Substitutions in a nanobody against a hemerythrin domain-containing protein

The target is a hemerythrin domain-containing protein from a Gammaproteobacteria bacterium.

Target sequence: MSSDHKRCDGFFLDAEKAASKDDWPATQQAYQEFYPSMELHFTMEEKVLFPAFEQAQGSEMGPTQVMRHEHEQMRGLMRSMQNALDAEDKDTFLGEAETLLMFMQQHNAKEEMMLYPMADQLLADKSNQVISEMQTLAEE

Starting nanobody, numbered sequentially: QVQLQESGGGLVQAGGSLRLSCAVSGITVSSADFYWYRQAPGKQRELVAIILSNGNTAYADSAKGRFTISRDNTKNTVYLQMDNLKPEDTAVYYCNATKGTRLYWGQGTQVTVSS

The predicted pose of the binder on its target:
């Protein structure tokens, strides 16, 4: 999962760099790699990891509830950035990009430093199955 | 509005300790996630420690076992206790608050660890 965070970050930074140069075709191309990649990442967590974690813990109340909420906040920023990109609105796109970049990094840090270690402990018997299911989604 | 002001930095010998404070106004410390970052000259800013609104904490590998993040709800302040300091801990340390999609930064406090 953490290597997937780095991959998505790379696509995002490419889009930000292209927009700073007013290269809107390159910005669109990079953002069209970023957006589906980030949505796939959310989907792997929301469809596989979070449900497995919640079932093992016996509750949907906890860290996965917070992470699901943050996914929705990031989806909102991603849609707003797409709108700014479509309008070629450089100031809005770059301003929202700074916000989303920082929010993504903090979200990913919480997952890598807190959630994933907890999941490794709670799901030790099922970890290979969970990882395999997420990898199957990533390959689709 | 929301303001974060760091203090407690300074010059300390290797092996020593410092406690950084982040005085918070405009929000309560229990209503947001708080982060300590640091940035050494010529390096990228790096995350050091996290305290979530629910009180849970986490640390970067470089800080584990030496640094402790905490908060005092009555003083509305977040702390970073830094023990067994090393020259590589020399940096400007920043407090960050995140609430929703809003991020707030302090101005930073310099920590210098001499060998």
């Amino acid at each position: 999962m953490s290597s997937d965070h780095k991959r998505c970050d790379g696509f995002f930074l490419d889009a930000e760099k292209a927009a700073s140069k007013d290269d809107w075709p390159a910005t669109q191309q990079a953002y069209q790699e970023f957006y589906p990649s980030m949505e796939l990442h959310f989907t792997m967590e929301e469809k596989v990891l979070f449900p497995a974690f919640e079932q093992a813990q016996g509750s949907e109340m906890g860290p996965t509830q917070v992470m699901r909420h943050e996914h929705e906040q990031m989806r909102g920023l991603m849609r707003s950035m797409q709108n700014a990109l479509d309008a070629e609105d450089k100031d809005t796109f770059l301003g929202e990009a700074e916000t989303l970049l920082m929010f993504m990094q903090q979200h990913n840090a919480k997952e890598e430093m807190m959630l994933y270690p907890m999941a490794d402990q709670l799901l030790a018997d099922k970890s290979n199955q969970v990882i395999s299911e997420m990898q199957t989604l990533a390959e689709e | 509005q929301v303001q974060l002001q760091e203090s407690g930095g300074g010059l300390v010998q290797a092996g020593g300790s410092l406690r950084l404070s982040c005085a918070v106004s405009g929000i309560t410390v229990s209503s947001a996630d708080f982060y300590w970052y640091r940035q050494a000259p010529g390096k990228q800013r790096e995350l050091v420690a996290i305290i979530l609104s629910n009180g849970n904490t986490a640390y970067a590998d470089s800080a584990k076992g030496r640094f402790t993040i905490s908060r005092d709800n009555t003083k509305n302040t977040v702390y970073l206790q830094m023990d067994n300091l090393k020259p590589e801990d020399t940096a400007v340390y920043y407090c960050n608050a995140t609430k929703g999609t809003r991020l707030y930064w302090g101005q930073g406090t310099q920590v210098t660890v001499s060998s």

All structures and outcomes here come from computation, and none has been measured experimentally.

What happens with isoleucine in place of Asn54 and leucine in place of Asn56, both in the binder's CDR2?

Prediction: Binding is stronger, and this variant becomes the working design. Asn54 has no steady contact, and Asn56 only grazes target Met114. Ile54 rests against target Gly62 and Val66, and Leu56 against Pro63 and Met114. These surfaces are nonpolar, so hydrocarbon side chains probably suit them better than amides.

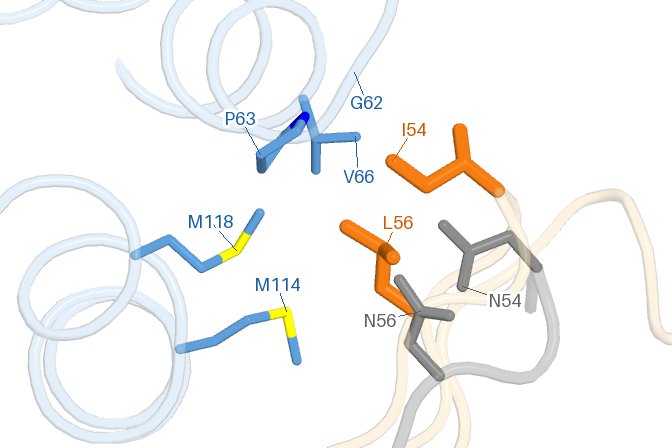
Isoleucine 54 and leucine 56 near target Gly62, Pro63, Val66 and Met114, with old side chains gray, new ones orange and target residues blue. In every panel, a dashed line is a polar contact in that particular model; the description keeps to bonds found in a majority of the models.

What follows from serine in place of Ile50 and arginine in place of Tyr59, also in CDR2?

Prediction: Binding is much weaker, with no reliable model of the complex. Ile50 lies against target Lys110 and Met113, whereas Tyr59 hardly reaches Met113. Losing the isoleucine's nonpolar bulk is a plausible cause, though the arginine may contribute.

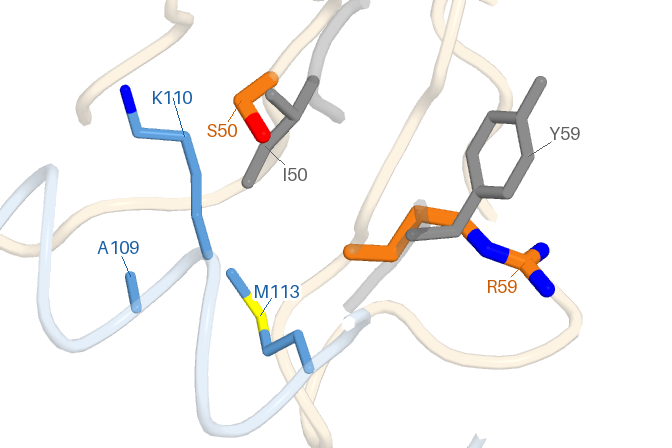
Serine 50 and arginine 59 with target Ala109, Lys110 and Met113.

How does the binder fare with arginine in place of Tyr35 in CDR1 and phenylalanine in place of Ile54?

Prediction: Affinity falls sharply, and no trustworthy pose emerges. In the working design, Tyr35 leans on target Gln106 and hydrogen-bonds to Lys110. Arginine might repel that lysine, or phenylalanine might crowd target Gly62 and Val66.

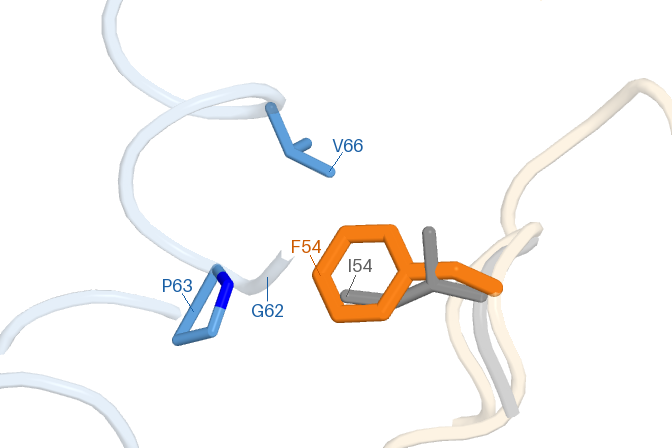
Phenylalanine 54, overlaid on the earlier pose, near target Gly62, Pro63 and Val66.

What about proline in place of Ile54, with arginine in place of Gly100 in CDR3?

Prediction: The variant is expected to bind worse. Pro54 keeps the contact with target Val66 but loses Gly62, and it may also constrain the loop. Arg100, like glycine, only brushes target Gln73 and Phe103, so it offers little compensation.

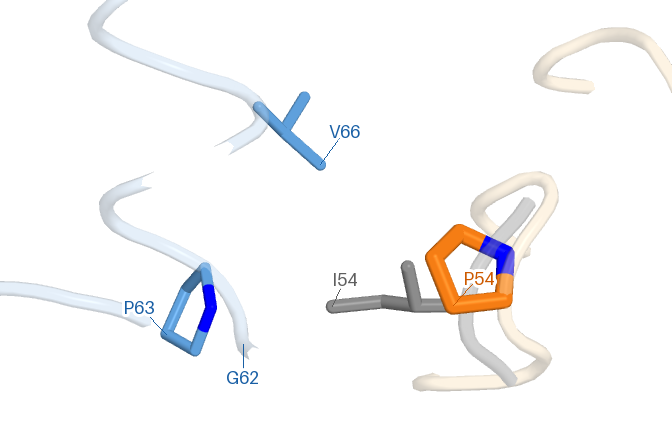
Proline 54 beside target Gly62, Pro63 and Val66.

What comes of isoleucine in place of Thr101 and glutamine in place of Leu103, both in CDR3?

Prediction: Affinity rises, and both substitutions are carried forward. Ile101 retains threonine's contact with target Leu77 and adds the target's Phe103, which binder Thr98 stops touching. Gln103 stays against target Met102, and its amide adds a hydrogen bond to Gln106. Either gain could account for the result.

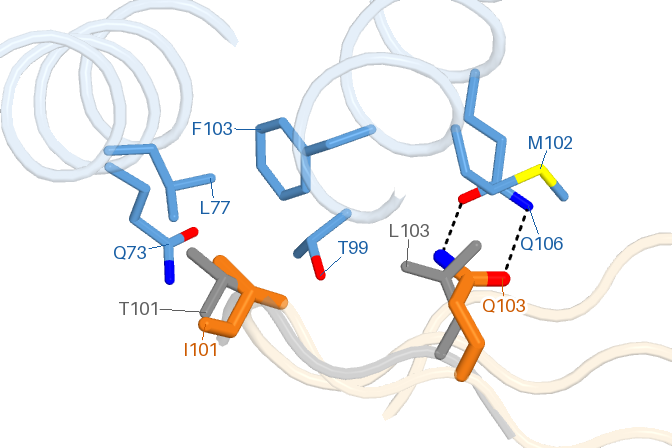
Isoleucine 101 and glutamine 103 among target Leu77, Met102, Phe103 and Gln106.

What is the effect of lysine in place of Leu52 and tyrosine in place of Leu56 in CDR2?

Prediction: The pair is expected to impair binding severely, and no dependable pose is found. Both leucines cover target Met114, with Leu52 also against Lys110 and Leu56 against Pro63. A positive charge beside Lys110 is a likely problem, although the tyrosine cannot be ruled out.

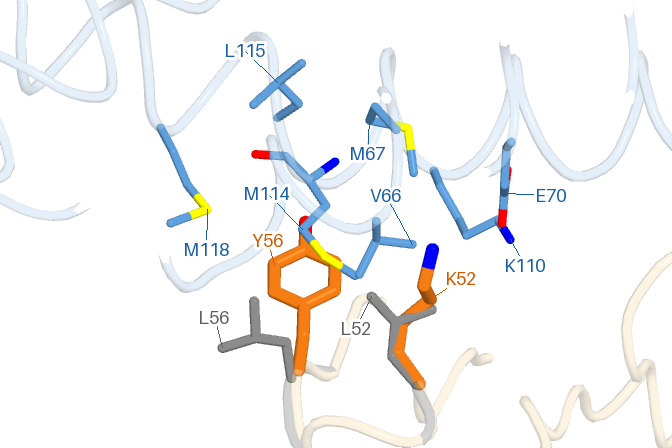
Lysine 52 and tyrosine 56, overlaid on the earlier pose, near target Val66, Lys110 and Met114.

How does the design respond to tryptophan in place of Tyr59 and glutamate in place of Asn96 in CDR3?

Prediction: Binding is weaker. The larger ring at 59 still scarcely meets target Met113. Glu96 hydrogen-bonds to target Gln106 as asparagine does, but binder Gln103 loses its own bond to that residue. The longer, charged side chain may disturb this polar cluster.

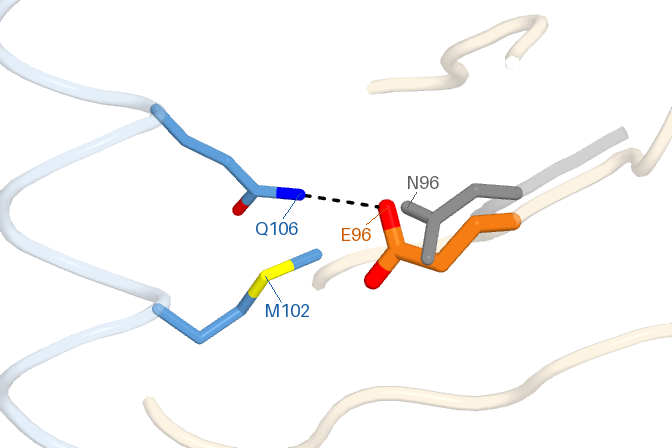
Glutamate 96 near target Met102 and Gln106.

What happens with asparagine in place of Tyr35 and glutamate in place of Tyr59?

Prediction: Affinity falls. Asn35 hydrogen-bonds to target Gln106 but gives up the tyrosine's packing there and its bond to Lys110, while Glu59 remains peripheral. Binder Tyr37 and Trp105 also lose touch with target Met102. New contacts elsewhere, including binder Asp33 packing against target Lys110, apparently do not make up for these losses.

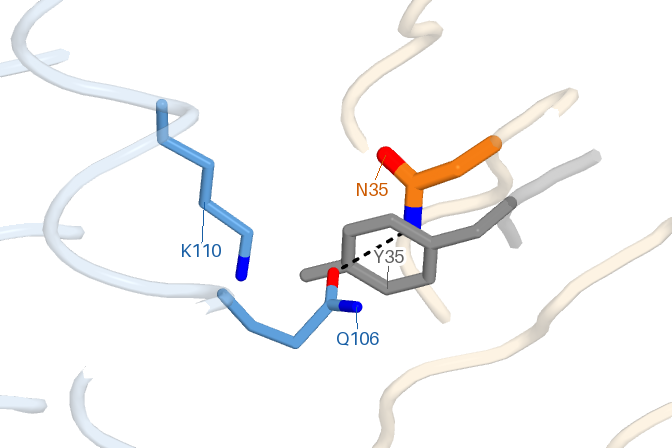
Asparagine 35 with target Gln106 and Lys110.

What follows from tyrosine in place of Leu52 and leucine in place of Gln103?

Prediction: The variant is expected to bind far worse. Leu103 keeps target Met102 but cannot hydrogen-bond to Gln106. Tyr52 touches target Lys110 and Met114 just as leucine does, and other binder residues even gain packing. The contacts do not explain so large a drop.

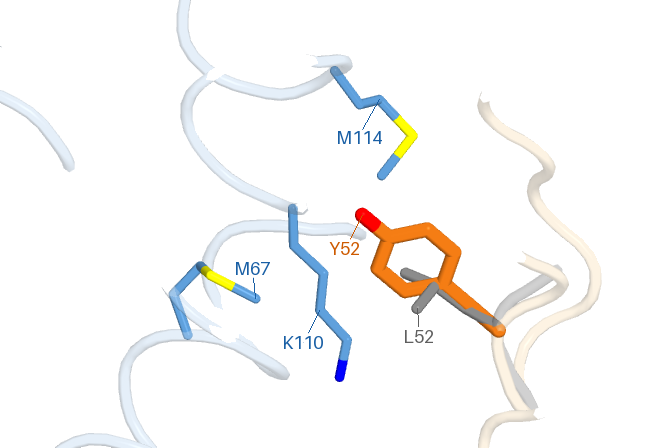
Tyrosine 52 near target Met67, Lys110 and Met114.

And what of asparagine in place of Ile54, again with leucine in place of Gln103?

Prediction: Binding is weaker. Asn54 only skims target Gly62 and Val66, and the hydrogen bond from position 103 to target Gln106 disappears again. Both losses may matter. The drop is smaller than in the previous variant, which shares Leu103, suggesting that Tyr52 carries a cost of its own.

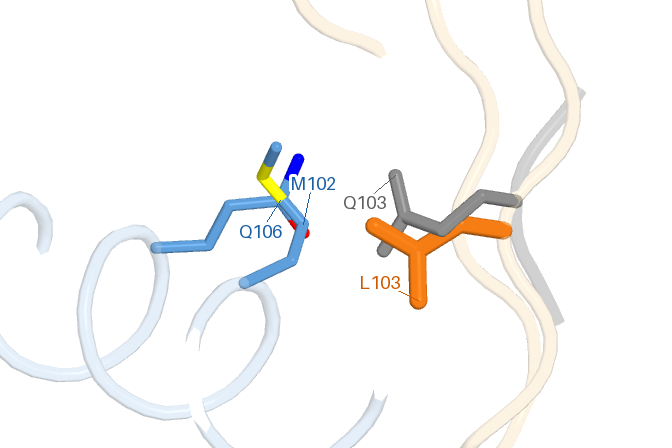
Leucine 103 beside target Met102 and Gln106.

How does the binder fare with aspartate in place of Gly100 and phenylalanine in place of Gln103?

Prediction: The pair is expected to improve binding, and it enters the working design. The new ring trades glutamine's hydrogen bond for broad packing against target Thr99, Met102, Phe103 and Gln106. Binder Thr98 regains the target's Phe103, and Ile101 shifts from target Leu77 to Gln73. Asp100 hardly reaches target Gln73, so the ring is the likelier contributor, although neither substitution is tested alone.

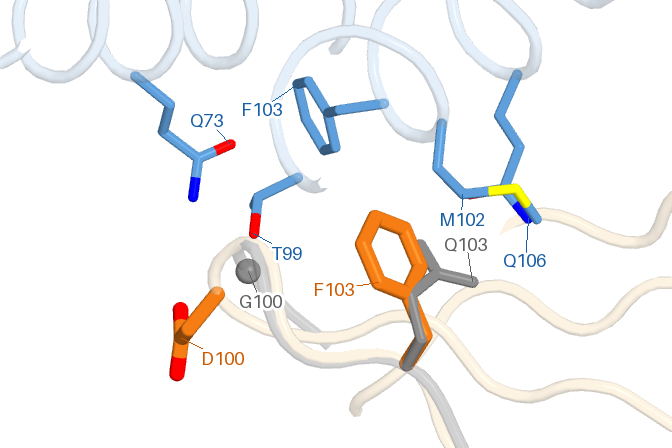
Aspartate 100 and phenylalanine 103 with target Gln73, Thr99, Met102, Phe103 and Gln106.

What comes of tyrosine in place of both Asp100 and the binder's Phe103?

Prediction: Affinity falls. Tyr100 gains packing against target Gln73, but Tyr103 holds only Thr99 and Met102, losing the target's Phe103 and Gln106. The added hydroxyl may keep the ring from settling as phenylalanine does.

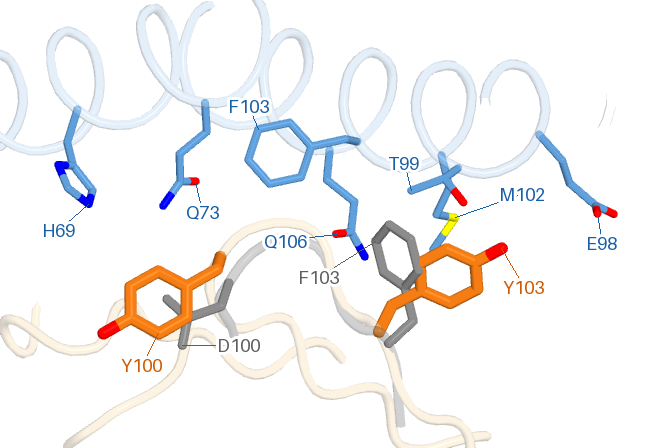
Tyrosines 100 and 103 near target Gln73, Thr99, Met102 and Phe103.

What is the effect of asparagine in place of Leu56 and leucine in place of the binder's Phe103?

Prediction: The variant is expected to bind worse. Asn56 keeps target Met114 but loses Pro63, and Leu103 reaches only target Met102. Binder Ile54 picks up target Pro63 and Ile101 recovers Leu77, yet the reduced nonpolar coverage at the substituted sites seems to count for more.

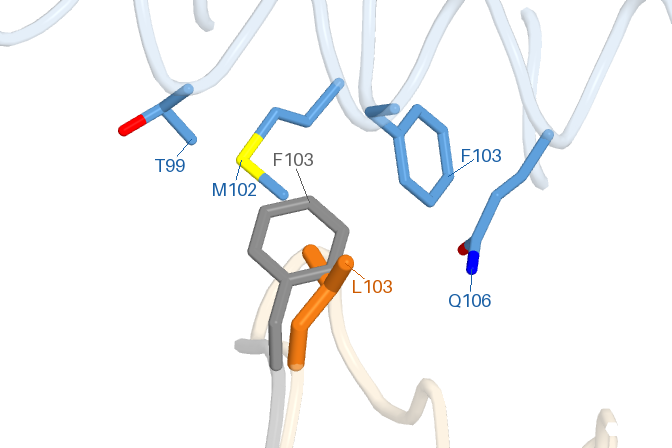
Leucine 103 with target Thr99, Met102, Phe103 and Gln106.

What happens with tryptophan in place of Ala58 in CDR2 and histidine in place of the binder's Phe103?

Prediction: Binding is far weaker. His103 touches target Met102 and Phe103 and hydrogen-bonds to the latter's backbone and to Gln106, but loses Thr99. Trp58 meets target Met113 and Met114 as alanine does, yet binder Leu47 and Ile50 lose Met113, and Ile50 also loses Lys110. The bulky tryptophan may wedge its neighbors away from the target helix.

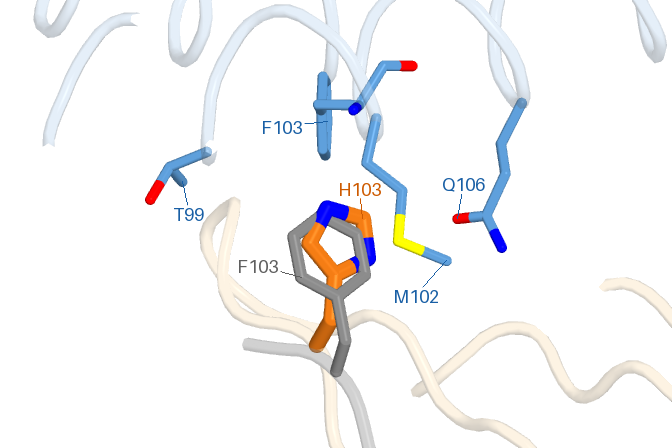
Histidine 103 among target Thr99, Met102, Phe103 and Gln106.

How does the design respond to phenylalanine in place of Leu56 and threonine in place of Ile101?

Prediction: Affinity is about the same, and the working design is retained. Phe56 keeps target Pro63 and Met114 and adds Met118, while Thr101 touches target Gln73 and Phe103 just as isoleucine does. Both substitutions may be tolerated, or their effects may cancel.

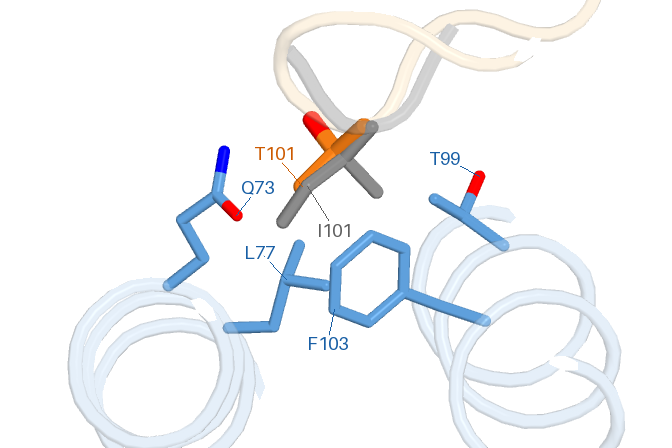
Threonine 101 near target Gln73, Leu77, Thr99 and Phe103.

The best design overall carries Ile54, Leu56, Asp100, Ile101 and Phe103. It has a confidently modelled interface and is predicted to bind far better than the starting nanobody.

Final sequence: QVQLQESGGGLVQAGGSLRLSCAVSGITVSSADFYWYRQAPGKQRELVAIILSIGLTAYADSAKGRFTISRDNTKNTVYLQMDNLKPEDTAVYYCNATKDIRFYWGQGTQVTVSS

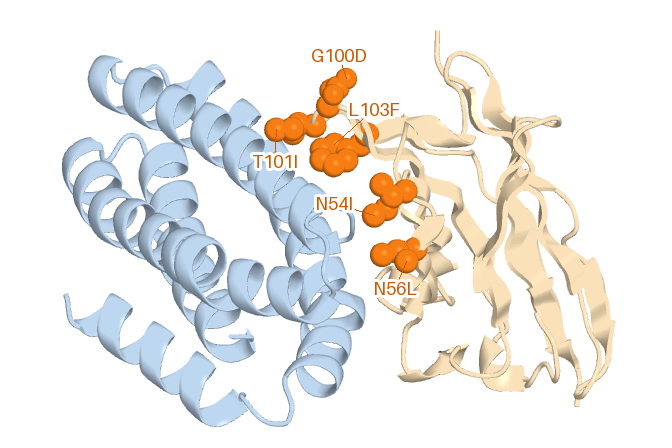
The whole final complex, with the target pale blue, the binder pale orange and side chains that differ from the start as orange spheres.

Against this mostly helical site, the predictions favor nonpolar packing on either side of a polar center. On one side, they favor aliphatic side chains at binder positions 50, 52, 54 and 56, covering target Gly62, Pro63, Val66, Lys110, Met113 and Met114. Alanine suits position 58, and phenylalanine appears tolerable at 56. On the other side, they favor phenylalanine at binder position 103, spanning target Thr99, Met102, Phe103 and Gln106, with isoleucine or perhaps threonine at 101.

In the center, the best model keeps hydrogen bonds from binder Tyr37, Asn96 and Thr98 to target Gln106. Target Lys110 takes a hydrogen bond from Tyr35 and a salt bridge from Asp33, although that aspartate also lies near the like-charged target Glu70. Binder positions 59 and 100 make little contact.

Because the substitutions come in pairs, individual effects remain inferences. With that caution, the predictions argue against positive charges near target Lys110, small polar side chains on the nonpolar patches, large rings at binder positions 52 and 58, replacing Tyr35 or Asn96, and exchanging the phenylalanine at 103 for a smaller or more polar residue.